# Minibinder design against a putative tRNA (cytidine(34)-2'-O)-methyltransferase

This site asks a binder to handle mixed chemistry at close quarters: a cluster of arginines has an aspartate in its midst, and nearby lie histidines, an isoleucine and loops with exposed backbone. The target is a putative tRNA (cytidine(34)-2'-O)-methyltransferase from the PVC group. All structures and binding outcomes here come from a predictive model, not from measurement.

Target sequence, possibly a single domain of the protein: MNVSLVLVHPEIPHNTGAIGRVCVALDMRLHLIQPLGFNLRDRHLRRAGLDYWEHLDLTLHRSWEQFLETEQPSALCMVSSKGTRSCYDYHFKPGTHIVLGSESGGFPEPLYTTYAGQLVNIPMPGPHARCLNLATAAAIVAYEAFRQLARPNNLEESTA

Starting binder sequence: QDYYEVLRVAERLIDRVYYLLRNFPDDAKAIIRAANELSNFMEDFEEENPDVRGIRRYRYVEAQYDELYDALEDFWDDLGY

Structure prediction before any mutation:
């Protein structure tokens, strides 16, 4: 599965550590767009990442622009509560980058404007829902991408 | 290096995060910035001073920092962060 996760300006180290575990579990690359709120040496990131963090394919980018230039993503799934399309209706394909914003502020405002047509939400029908933890949101969307791409031909039969 | 002055800075940063948690719980950005300032300070101090864990005063400050971080995790959980 050729899907990557991207965190734009993450702020809370244990969330990034937990997302790193998800990436290792799914064999996804993780991209972090600077500035970060914390050092990658942060002990709480390391605790949340456990021994998974050592196996993570991690790339830092000094800016969103540098990320675009370097990676040239073929599709961007911009996860935001401002999106009207559900992640369950989004069509994932190889080369998709799943992008999440910061815990406290989401995306920088220019990204909402530039990528308005690519915003994707996670449905929260509960009457008391406010927001999802960043690592929870990342995992939900990453595993939906996995569900779609890891089983494209479930109709093929075993010849055994 | 003068560990007493550096450790007093760490203690003041810990106190500031507790102060914000108690008095300004609605200002998540301020709390995040204060928590990250403290975390960055602790990581930089340990990197510059690899033997500091042998100092009893440091281990006490580290325990206070770890306890604060448990409270921060609970606080982030309540906010959905």
């Amino acid at each position: 599965m050729n899907v990557s996760l991207v965190l734009v300006h993450p702020e809370i180290p244990h969330n990034t550590g937990a997302i790193g575990r998800v990436c290792v579990a799914l064999d996804m690359r993780l991209h972090l767009i600077q500035p970060l709120g914390f050092n990658l040496r942060d002990r709480h990131l390391r605790r949340a990442g456990l021994d998974y963090w050592e196996h993570l394919d991690l790339t830092l980018h000094r800016s969103w622009e540098q990320f675009l230039e370097t990676e040239q993503p073929s599709a961007l799934c911009m996860v935001s509560s401002k999106g009207t399309r559900s992640c369950y209706d989004y069509h994932f394909k190889p080369g998709t980058h799943i992008v999440l914003g910061s815990e406290s502020g989401g995306f920088p405002e220019p990204l909402y404007t530039t990528y308005a047509g690519q915003l994707v939400n996670i449905p929260m029908p509960g009457p008391h829902a406010r927001c999802l933890n960043l690592a929870t949101a990342a995992a939900i969307v990453a595993y939906e991408a996995f569900r779609q791409l890891a089983r494209p031909n479930n109709l093929e039969e075993s010849t055994a | 290096q003068d560990y007493y002055e550096v450790l007093r800075v760490a203690e003041r940063l810990i106190d500031r995060v507790y102060y914000l948690l108690r008095n300004f719980p609605d200002d998540a950005k301020a709390i995040i910035r204060a928590a990250n300032e403290l975390s960055n300070f602790m990581e930089d101090f340990e990197e510059e001073n690899p033997d500091v864990r042998g100092i009893r005063r440091y281990r006490y400050v580290e325990a206070q920092y770890d306890e604060l971080y448990d409270a921060l995790e609970d606080f982030w959980d309540d906010l959905g962060y």

The 81-residue binder meets the target with helix 2, helix 3 and its C-terminal loop. Each candidate is made from the baseline, meaning the best design so far, and is compared with it. Edits always refer to binder residues.

1. E47L, in helix 2, leaves the design about as likely to bind, by the model. The glutamate forms a salt bridge with target R41, whereas leucine only grazes that arginine. This ion pair appears to contribute little, as is common for charges that water can also solvate. The starting design remains the baseline.

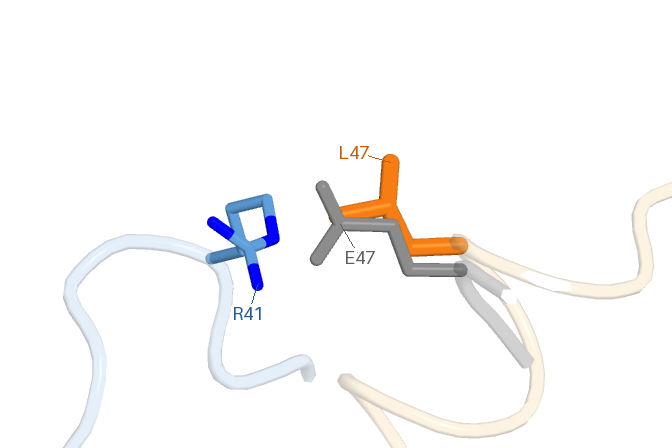
Binder edit E47L beside target R41, with the old side chain in gray, the new one in orange and the target residue in blue. Dashes in these pictures mark polar contacts in a single prediction; the description keeps to bonds found in a majority of the models.

2. E43D in helix 2 and D78E in helix 3 together make no real difference to the predicted chance of binding. The shorter D43 stops packing against target D42, but keeps the salt bridge to target R43 and the hydrogen bond to its backbone. Its negative charge also stays close to that of D42. E78 loses the backbone hydrogen bond to target R130, and binder Y69 no longer packs against target H14. Both edits preserve charge, which may be why they are tolerated. Neither is kept.

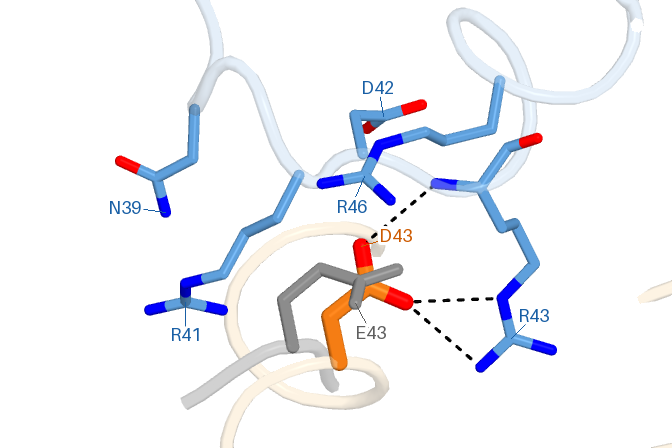
Binder edit E43D among target N39, R41, D42, R43 and R46.

3. With K29R in helix 2 and Y65I in helix 3, the model finds the candidate less likely to bind. K29 rests against target S104, while R29 only skims S104 and G105. Y65 lies against target R43 and H44 and hydrogen-bonds to H44; isoleucine, with no ring or hydroxyl, hardly reaches the histidine. Binder Y69 also loses its hold on target H14. The missing tyrosine is a plausible cause, but the two edits cannot be separated here, and both are dropped.

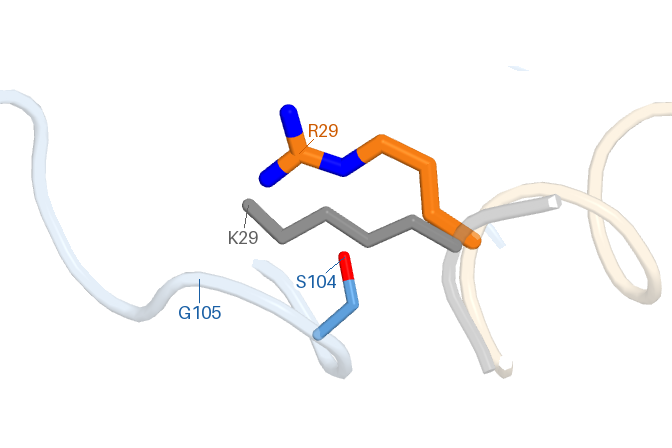
Binder edit K29R next to target S104 and G105.

4. Y81R, at the C-terminus, makes binding far less likely in the prediction. The tyrosine sits against target I12, E103 and S104, and its backbone hydrogen-bonds to target N15 and N133. The model cannot place the arginine variant reliably, so there are no new contacts to interpret. A flexible, charged side chain is probably a poor substitute for the flat ring, even with a target glutamate nearby. Y81 stays.

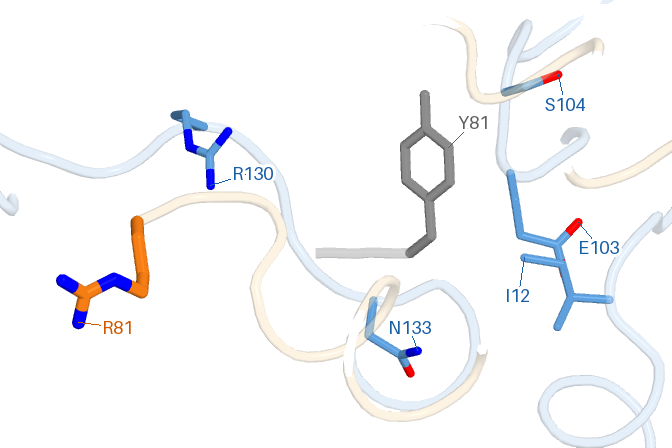
Binder edit Y81R, laid onto the baseline pose, with target I12, E103, S104, R130 and N133.

5. Y69K, in helix 3, gives a candidate that is far less likely to bind, by the model. Y69 packs against target H14 and H44 and hydrogen-bonds to H14, linking separate stretches of the target chain. With lysine, no dependable arrangement of the complex emerges. The baseline contacts suggest that these histidines suit an aromatic ring with a polar tip. The edit is discarded.

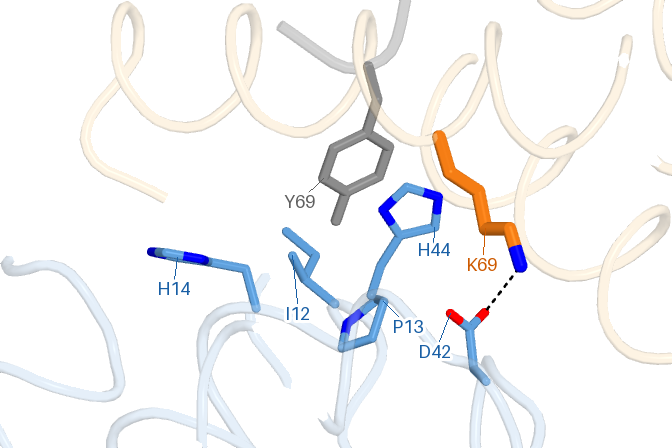
Binder edit Y69K with target I12, P13, H14, D42 and H44.

6. Pairing E62Y with D66N, both in helix 3, lowers the modelled likelihood of binding. In the baseline, E62 forms a salt bridge with target R43 and D66 with target R47. Y62 still reaches R43 through packing and a hydrogen bond, but N66 finds no lasting partner, and binder Y69 loses its packing against target H14. Removing negative charge opposite the arginines likely explains the decline, though each edit's share is unknown. The baseline is unchanged.

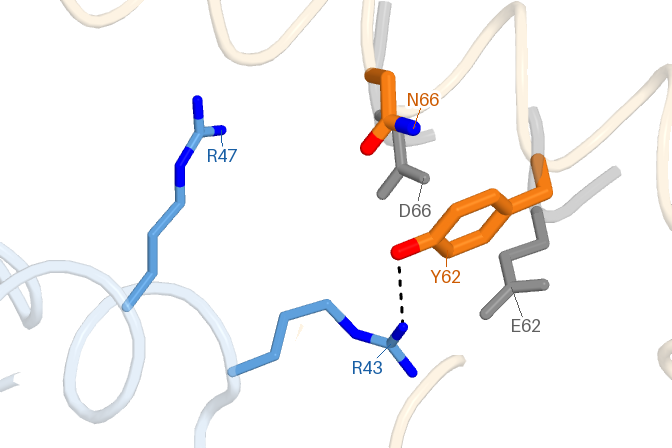
Binder edits E62Y and D66N opposite target R43 and R47.

7. W76Y, in helix 3, makes the design more likely to bind, by the model. Tryptophan packs against target I12, and tyrosine keeps that contact while adding target H14. The smaller ring may fit this surface better while still offering the isoleucine an aromatic face. This candidate becomes the baseline.

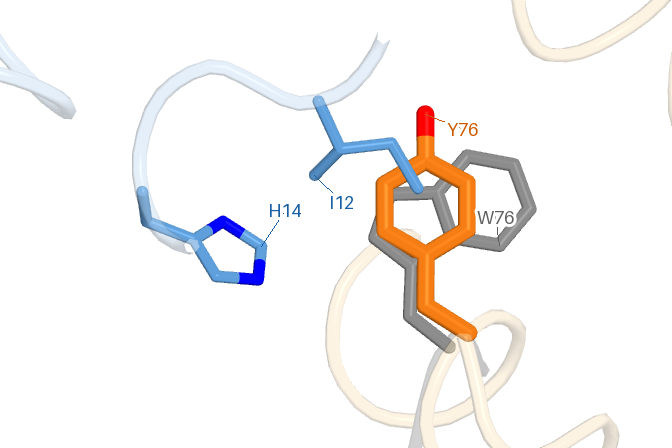
Binder edit W76Y beside target I12 and H14.

8. After Y69M in helix 3, predicted binding is far less likely. Methionine still packs against target H44, but gives up both the packing and the hydrogen bond with target H14. New contacts elsewhere, binder I32 against target I12 and a salt bridge from binder D66 to target R43, do not compensate. Taken with Y69K, this suggests that a flexible chain, charged or not, cannot replace the tyrosine. Neither edit separates the role of the ring from that of the hydroxyl. Y69 is retained.

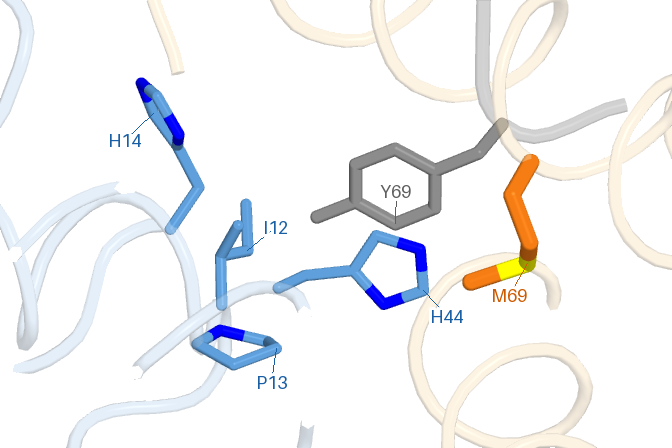
Binder edit Y69M with target I12, P13, H14 and H44.

9. The model rates E43L, in helix 2, as more likely to bind. The glutamate packs against target R41 and D42, forms a salt bridge with target R43 and hydrogen-bonds to its backbone, but holds a negative charge near D42. Leucine trades all this for packing against target N39 and R41. Elsewhere, binder I32 gains contact with target I12, and binder D66 pairs with target R43. Relief of charge repulsion may outweigh the lost polar bonds, which fits E43D keeping the charge and bringing no gain. E43L joins W76Y in the baseline.

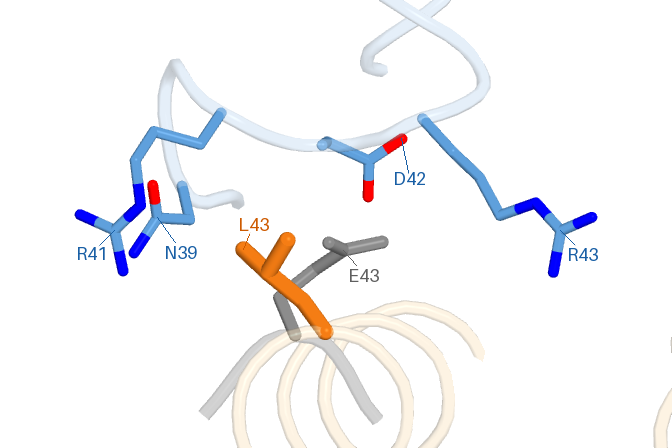
Binder edit E43L among target N39, R41, D42 and R43.

10. E47D, in helix 2, leaves the computed likelihood of binding essentially level. Aspartate keeps the salt bridge with target R41 but loses the glutamate's packing against it. Meanwhile, binder E62 gains packing against target R43, and binder Y65 loses its hydrogen bond to target H44. Along with E47L, this points to a tolerant position. The baseline keeps E47.

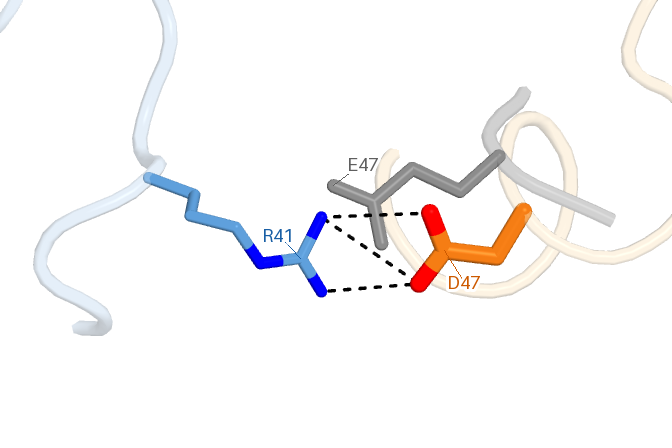
Binder edit E47D next to target R41.

11. A candidate carrying N40L, in helix 2, is about as likely to bind as the baseline, by the model. In this baseline the asparagine only brushes target F38 and N39, and leucine makes similarly faint contact with N39. Binder E62 picks up packing against target R43. Position 40 seems too loosely engaged for extra hydrophobic surface to help, and the edit is not carried forward.

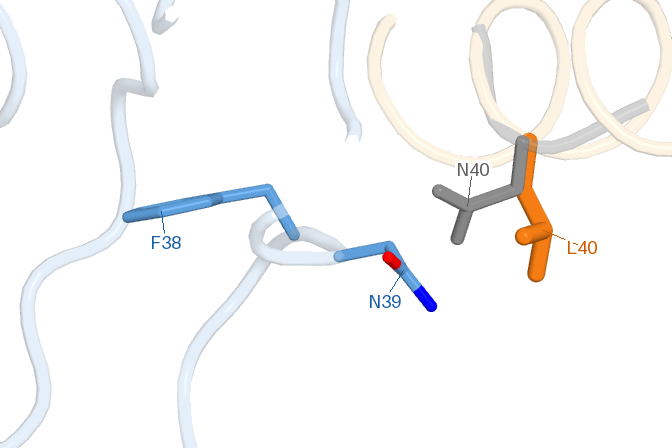
Binder edit N40L near target F38 and N39.

12. Y81H, at the C-terminus, is predicted to make binding less likely. Histidine gives up the tyrosine's packing against target I12 and E103 and its backbone hydrogen bond to target N133. It lies instead along target S104, G105 and G106, hydrogen-bonding to the backbone of S104, while its own backbone bonds to that of target S81. Binder D78 exchanges its backbone hydrogen bond to target R130 for a salt bridge. As with Y81R, a more polar side chain seems unable to fill the tyrosine's place beside the isoleucine. The baseline stands.

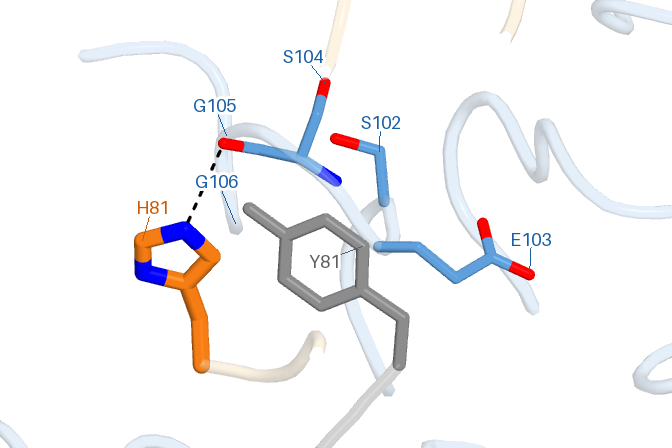
Binder edit Y81H, with the old binder laid onto the new pose, beside target S102, E103, S104, G105 and G106.

13. E62D and D66E, both in helix 3, together yield a candidate more likely to bind, by the model. In the current baseline, both acids form salt bridges with target R43. D62 keeps its bridge, while the longer E66 pairs with target R43 and R47 and hydrogen-bonds to target H44. Unlike the neutral replacements in candidate 6, this swap preserves charge and alters reach. The new contacts arise at position 66, but neither edit is tested alone, so the gain belongs to the pair. Both enter the baseline.

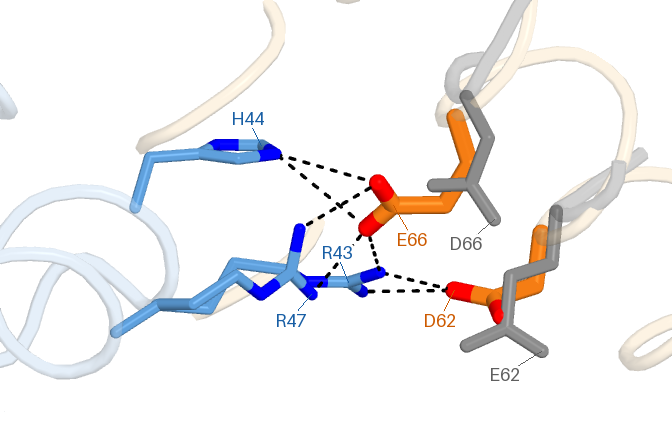
Binder edits D66E and E62D opposite target R43, H44 and R47.

14. With I32N in helix 2, the model finds binding far less likely. Isoleucine packs against target E11 and I12, whereas asparagine offers only a hydrogen bond to the E11 backbone. Hydrogen bonds also vanish between binder K29 and target S104, binder N36 and target E11, and binder Y65 and target H44. Binder N36 gains packing against target F38 and binder D44 a salt bridge with target R41, without offsetting the loss. The nonpolar contact probably helps seat the helix so that other bonds can form. I32 stays.

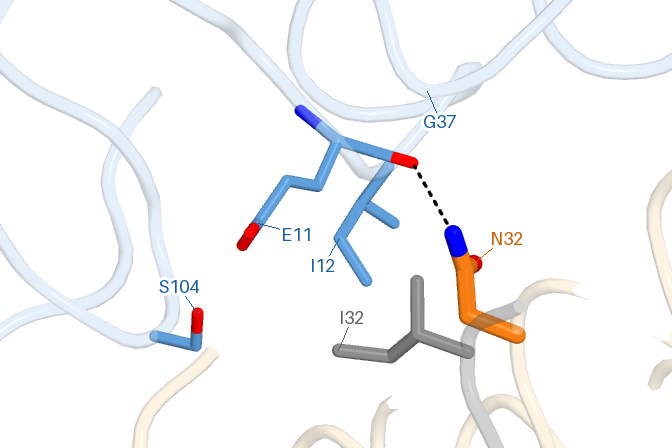
Binder edit I32N with target E11, I12, G37 and S104.

15. E73I, in helix 3, has no clear effect on how likely the design is to bind in the model. Both side chains make only glancing contact with target H14, so the position appears too peripheral for its charge to matter much. The edit is not adopted.

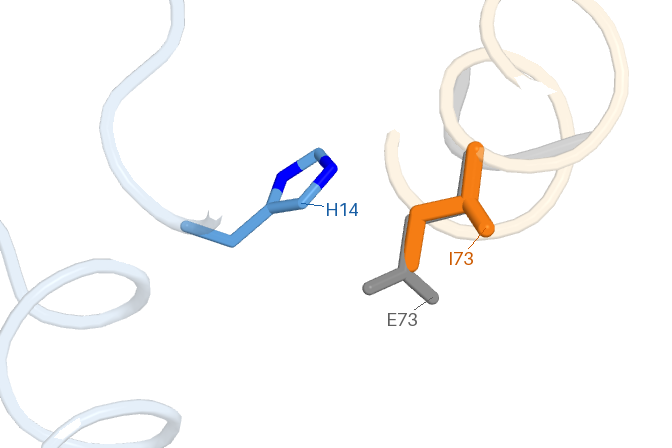
Binder edit E73I near target H14.

The best design overall is candidate 13, which carries E43L, E62D, D66E and W76Y. By the model, it is far more likely to bind than the starting design, and its interface is predicted with confidence.

Final binder sequence: QDYYEVLRVAERLIDRVYYLLRNFPDDAKAIIRAANELSNFMLDFEEENPDVRGIRRYRYVDAQYEELYDALEDFYDDLGY

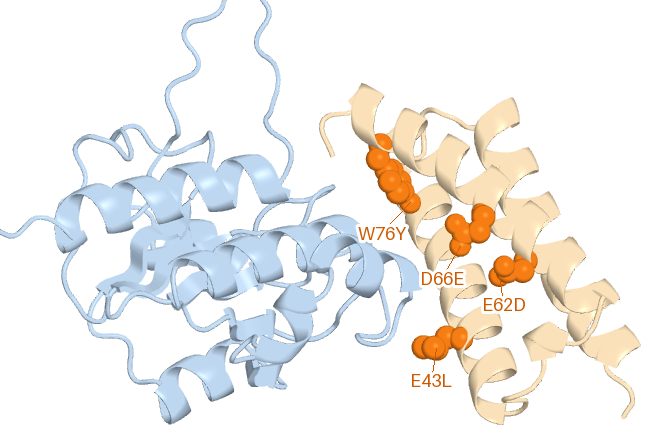
The whole final complex, with the target in pale blue, the binder in pale orange and the side chains that differ from the start as orange spheres.

The predictions favor a binder that covers target I12 and H14 with nonpolar and aromatic side chains. That means isoleucine at binder position 32 and tyrosines at 69, 76 and 81, with Y69 spanning target H14 and H44 and the C-terminal backbone bonding to target N133. Binder Y65 also looks worth keeping against target R43 and H44, although the evidence comes from a paired edit.

Around the arginines, the predictions favor carefully placed charge: aspartate at binder position 62 with glutamate at 66, facing target R43 and R47, but leucine at binder position 43, where an acid sits close to target D42. Binder positions 40, 47 and 73 tolerate the replacements tried. The changes to avoid are a polar residue at binder position 32, loss of the tyrosine at 69 or 81, and neutralizing 62 and 66 together.